# Fitting a nanobody to an FeS cluster biogenesis protein

A phenylalanine sits on a helix of the target, with acidic residues along the same helix and hydrophobic strands nearby. This surface belongs to an FeS cluster biogenesis domain-containing protein from an Archaeoglobales archaeon, and the binder facing it is a 112-residue nanobody.

Target sequence: MLISEKAVEYLRENSIKEIRLSLFFDCSIKIKIELRKETSGQGIDFGGINVIADEDTLLFLEGLVIDVDLSNGGLIFRPE

Starting nanobody: EVQLVESGGGLVQAGGSLRLSCVASGITLSEYPIAWYRQPPGNERDWVATIVRRLIFYADSVKGRFTVSRDNAKNTLYLQMNSLEPEDTATYYCWDFAYQIWGQGTLVTVSS

All structures and outcomes here come from computation, not from experiment. Residues are numbered sequentially along each chain, with no antibody numbering scheme.

That phenylalanine is target F60, and in the starting model all three binding loops meet it: CDR1 through P33, CDR2 through V52 and CDR3 through F97. Each round makes substitutions in the current lead, the best nanobody so far, and compares the variant with it.

## The helix and its neighboring strands

In round 1, do Y32->H in CDR1 and R53->I in CDR2 give better predicted affinity than the starting design has?

Result: No, poorer predicted affinity. Binder Y32 originally rests against target L64 and P79. Binder R53 lies along target L59 and holds target E62 through a salt bridge and a hydrogen bond to its backbone. The variant cannot be placed reliably, and neither substitution can be blamed alone.

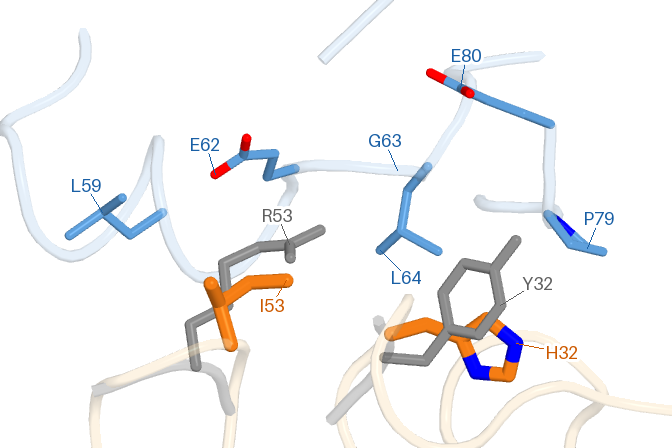
Y32->H and R53->I, with old side chains in gray, new ones in orange, and target residues including L59, E62, L64 and P79 in blue. Only one of the repeated predictions is pictured each time, with dashes for its possible hydrogen bonds; the discussion ignores those that don't recur across predictions.

Is round 2's P33->N variant, changed in CDR1, expected to keep, gain or lose binding?

Result: It is likely to lose a great deal. The proline ring lies against target F60, while the asparagine variant has no dependable modelled position. A polar amide probably suits that aromatic surface less well, and the loop may also miss proline's rigidity.

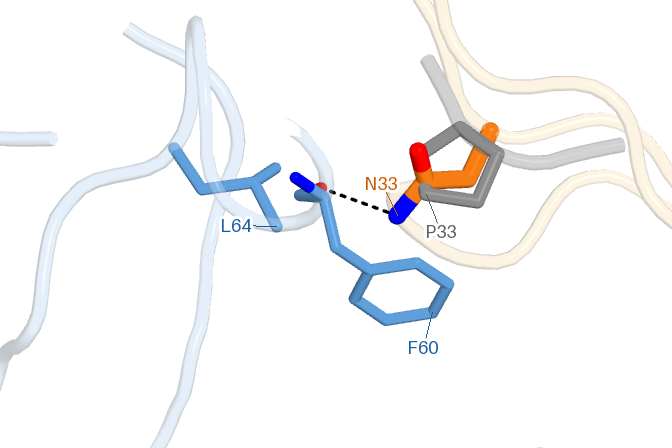
P33->N beside target F60 and L64.

Does R53->P, in round 3, represent an improvement in predicted binding?

Result: No, a predicted regression. Proline only grazes target E62, giving up arginine's polar bonds and its contact with target L59. Other contacts shift too: binder R54 moves its salt bridge from target E55 to E62, which apparently does not make up the loss.

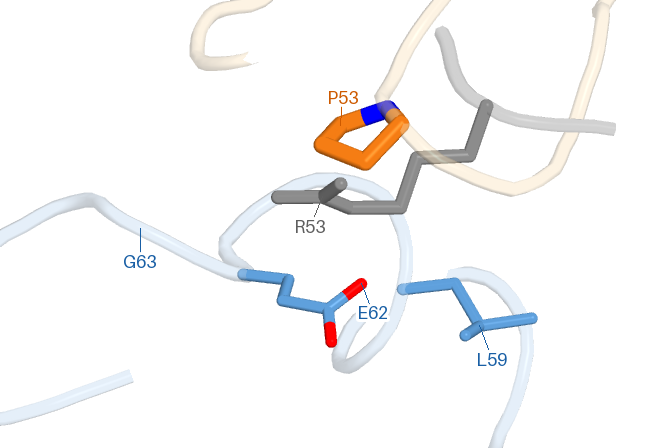
R53->P with target L59, E62 and G63.

Does round 4's R53->L give better modelled affinity than the current lead, still the starting design?

Result: No, far poorer modelled affinity. No trustworthy arrangement of the complex emerges. Leucine could in principle cover target L59, but its side chain offers target E62 neither a charge nor a hydrogen bond, which may be the trouble.

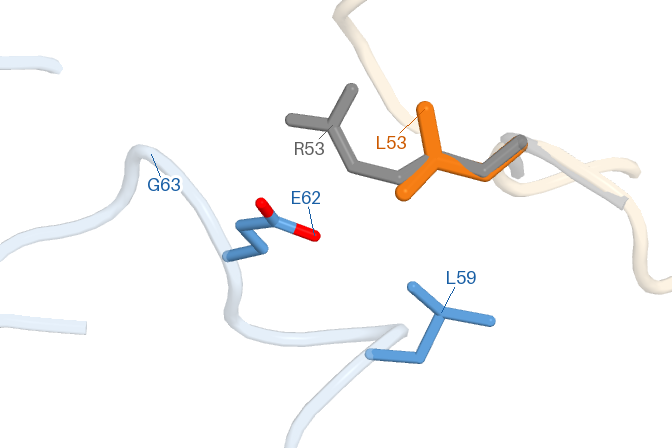
R53->L laid onto the earlier design's pose, near target L59, E62 and G63.

Round 5 makes A98->Y in CDR3. Should we expect binding to hold, rise or fall?

Result: It is likely to fall sharply. Alanine's methyl group sits against target P79, and with tyrosine the nanobody's placement becomes uncertain. One inference is that there is little spare room here.

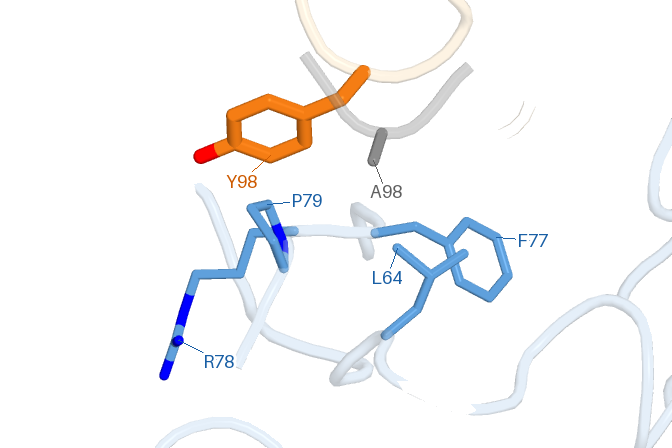
A98->Y with target L64, F77, R78 and P79.

## Around target E62 and P79

Is round 6's E31->K, in CDR1, a predicted improvement in binding?

Result: Yes, a predicted improvement, and this variant becomes the current lead. Both side chains only skim target E62, so direct contacts do not explain the gain. Replacing a negative charge with a positive one near an acidic helix may help at a distance.

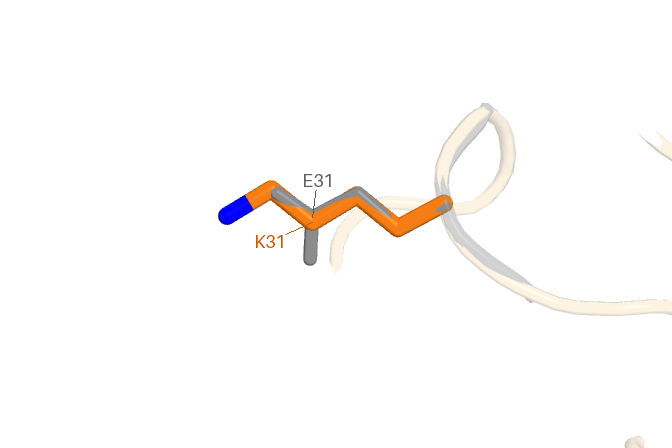
E31->K, with no target residue close enough to be drawn.

In round 7, do the CDR2 substitutions V52->A and R53->N give better computed affinity than the current lead has?

Result: Yes, better computed affinity, and both join K31 in the current lead. Alanine still touches target F60. Asparagine keeps the contact with target L59 and replaces the salt bridge to target E62 with a hydrogen bond. Neither substitution can take sole credit, but the pair suggests that binder position 53 can do without a charge.

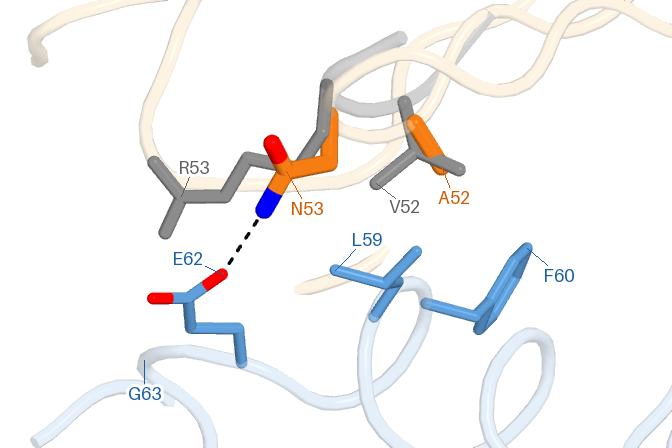
V52->A and R53->N with target L59, F60, E62 and G63.

Is A98->V, in round 8, expected to keep, gain or lose binding?

Result: It is likely to lose heavily. Valine meets target L64 instead of P79. Binder Y32 loses target L64, and binder N53 trades its previous contacts for a hydrogen bond to the backbone of target L59. Even modest extra bulk in this part of CDR3 seems to disturb the other loops.

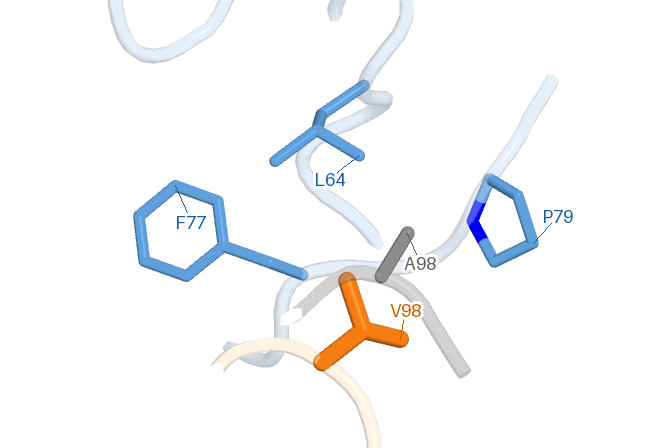
A98->V among target L64, F77 and P79.

Does round 9's pairing of K31->Q and N53->V improve modelled binding?

Result: No, a large predicted regression. Glutamine removes a positive charge near target E62, and valine cannot make asparagine's side-chain hydrogen bond to it. Either could matter, but the modelled complex is too uncertain to show new contacts.

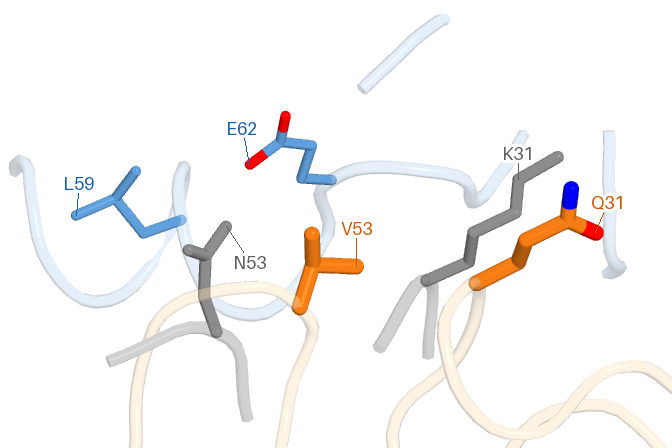
K31->Q and N53->V with target L59 and E62.

Does Y32->W in round 10 give better predicted affinity than the current lead has?

Result: No, poorer predicted affinity. Tyrosine at this stage lies against target G63, L64 and P79. Tryptophan keeps the latter two and forms a hydrogen bond to the backbone of G63. These contacts do not explain the decline, a reminder that an added hydrogen bond need not be a net gain.

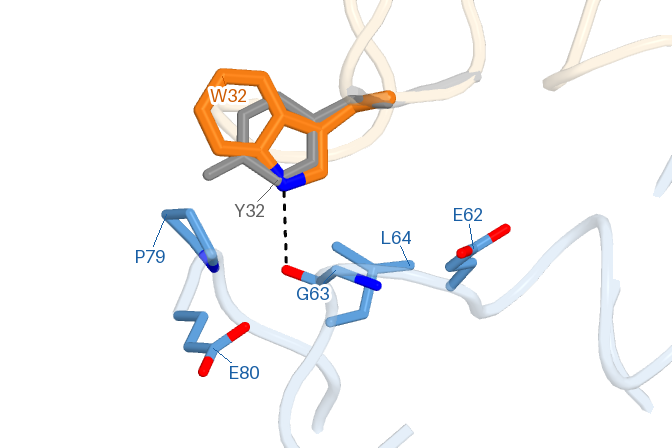
Y32->W with target residues including G63, L64 and P79.

With N53->S in round 11, is binding expected to hold, rise or fall?

Result: It is likely to fall. Serine still forms a hydrogen bond to target E62 but no longer touches target L59. This suggests that the position has two jobs and that the shorter side chain does only one.

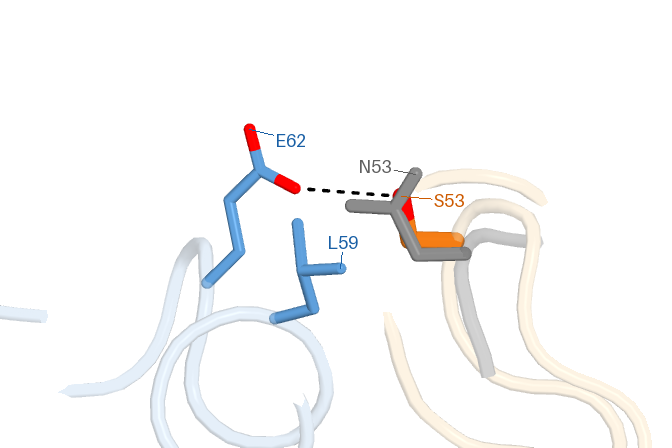
N53->S beside target L59 and E62.

## The hydrophobic surface from target F25 to P79

Do round 12's F57->L in CDR2 and Y99->L in CDR3 represent a predicted improvement in binding?

Result: No, a steep predicted regression. Binder F57 spans target F25 and I29, whereas leucine reaches only F25. Binder L99 keeps tyrosine's contact with target P79, and elsewhere binder N53 slips off target L59. Losing broad aromatic surfaces is a plausible cause, though the two substitutions cannot be separated.

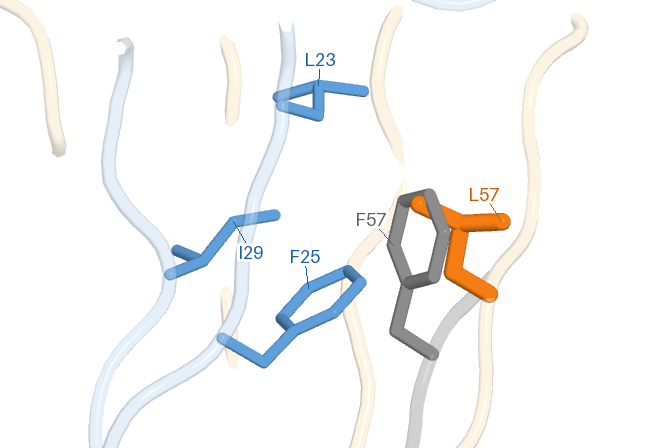
F57->L with target L23, F25 and I29.

In round 13, do A52->L and A98->F give better computed affinity than the current lead has?

Result: No, much poorer computed affinity. The two alanines touch target F60 and P79 respectively, and the enlarged variant finds no convincing fit. Crowding at binder position 98 would agree with the earlier rounds, while the effect of L52 alone is unknown.

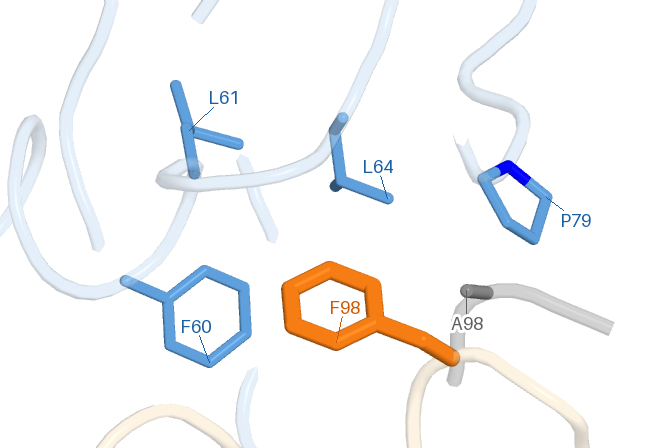
A98->F with target F60, L61, L64 and P79.

Is round 14's variant, with Y32->L and N53->L, expected to keep, gain or lose binding?

Result: It is likely to lose a great deal. Binder L32 retains only target P79, and binder L53 leans on target E62 without the hydrogen bond or the L59 contact. Farther away, the nanobody's framework residue W47 leaves target S28 and I29, so the pair appears to shift the whole binder.

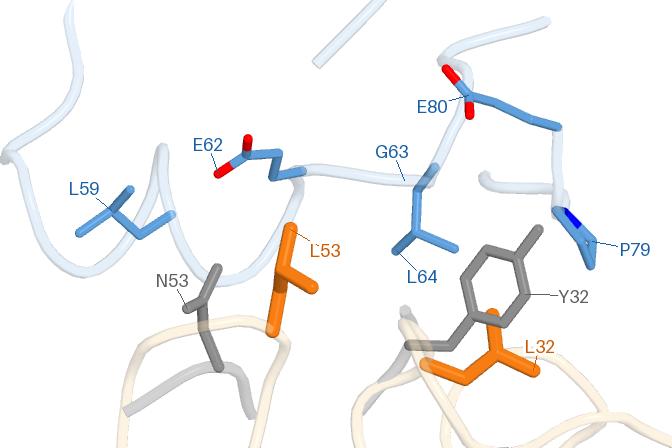
Y32->L and N53->L with target residues including L59, E62, L64 and P79.

Do Y32->I and F57->I, in round 15, improve modelled binding?

Result: No, a large predicted regression. Binder I32 makes no lasting target contact, and binder I57 keeps target F25 but loses I29. Binder N53 switches to hydrogen bonds with the target backbone, and binder R54 loses its salt bridge to target E55. Branched side chains seem unable to cover what the two rings cover.

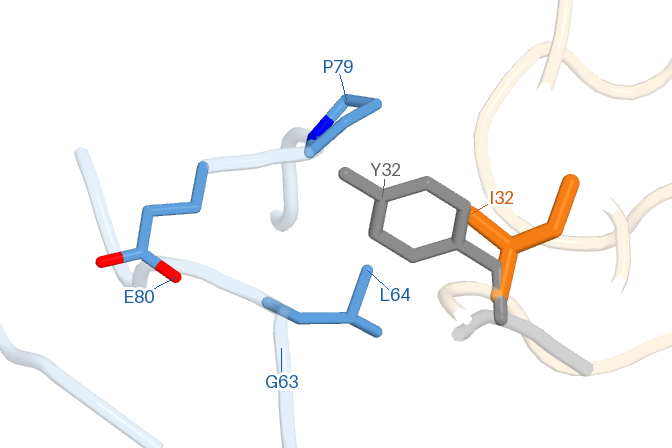
Y32->I with target G63, L64, P79 and E80.

Does round 16's A35->Y, in CDR1, give better predicted affinity than the current lead has?

Result: Yes, better predicted affinity, and the substitution is kept. Alanine has no consistent contact with the target. Tyrosine reaches target I29 and F60 and forms a hydrogen bond to the backbone of I29. It probably fills unused space, with enough benefit to outweigh binder F97 losing touch with target F60.

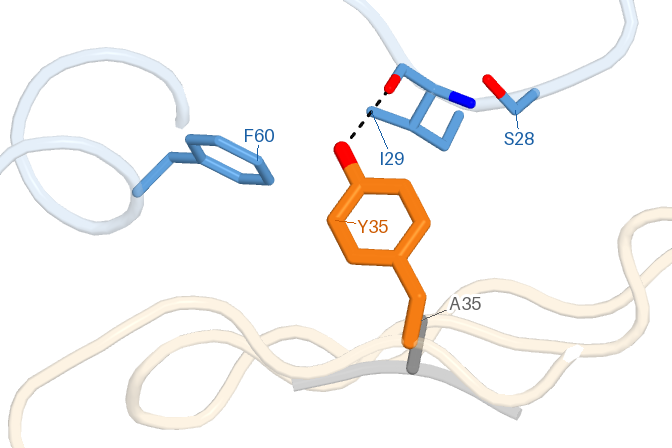
A35->Y with target S28, I29 and F60.

## What this target wants from a binder

The best design overall carries E31->K, A35->Y, V52->A and R53->N. Its predicted binding is far better than the starting nanobody's, and its interface is modelled with confidence.

Final nanobody: EVQLVESGGGLVQAGGSLRLSCVASGITLSKYPIYWYRQPPGNERDWVATIANRLIFYADSVKGRFTVSRDNAKNTLYLQMNSLEPEDTATYYCWDFAYQIWGQGTLVTVSS

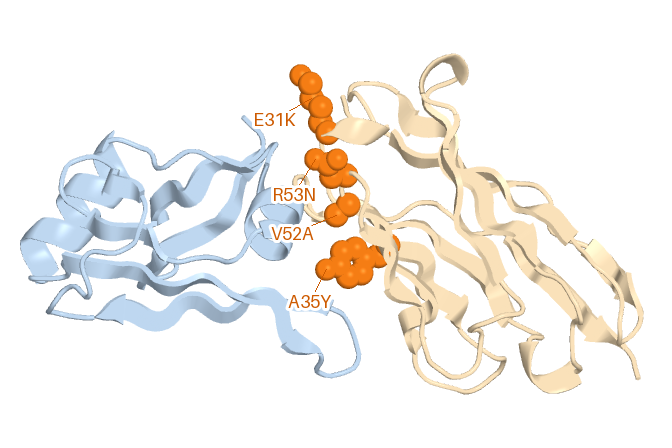
The whole final complex, with the target in pale blue, the binder in pale orange and the side chains that differ from the start as orange spheres.

The predictions favor a hydrophobic enclosure for target F60, built from binder P33, Y35, A52 and L55, with Y35 also bonding to the backbone of target I29. Aromatic residues cover the surrounding surface: binder Y32 and Y99 meet target P79, binder W47 and F57 meet target I29, and binder F97 meets target I31, L64 and F77. Along the acidic helix, the models favor a polar residue at binder position 53 that reaches both target E62 and L59, and lysine over glutamate at binder position 31. Binder R54 pairs with target E55, though its role, like those of W47, L55 and F97, rests on modelled contacts alone.

The predictions argue against anything larger than alanine at binder position 98, nonpolar side chains or a short serine at 53, and asparagine in place of P33. Every variant replacing Y32 or F57 also fares worse, although only Y32->W is tested alone. Extra bulk is favored at binder position 35, where the original side chain falls short of the target.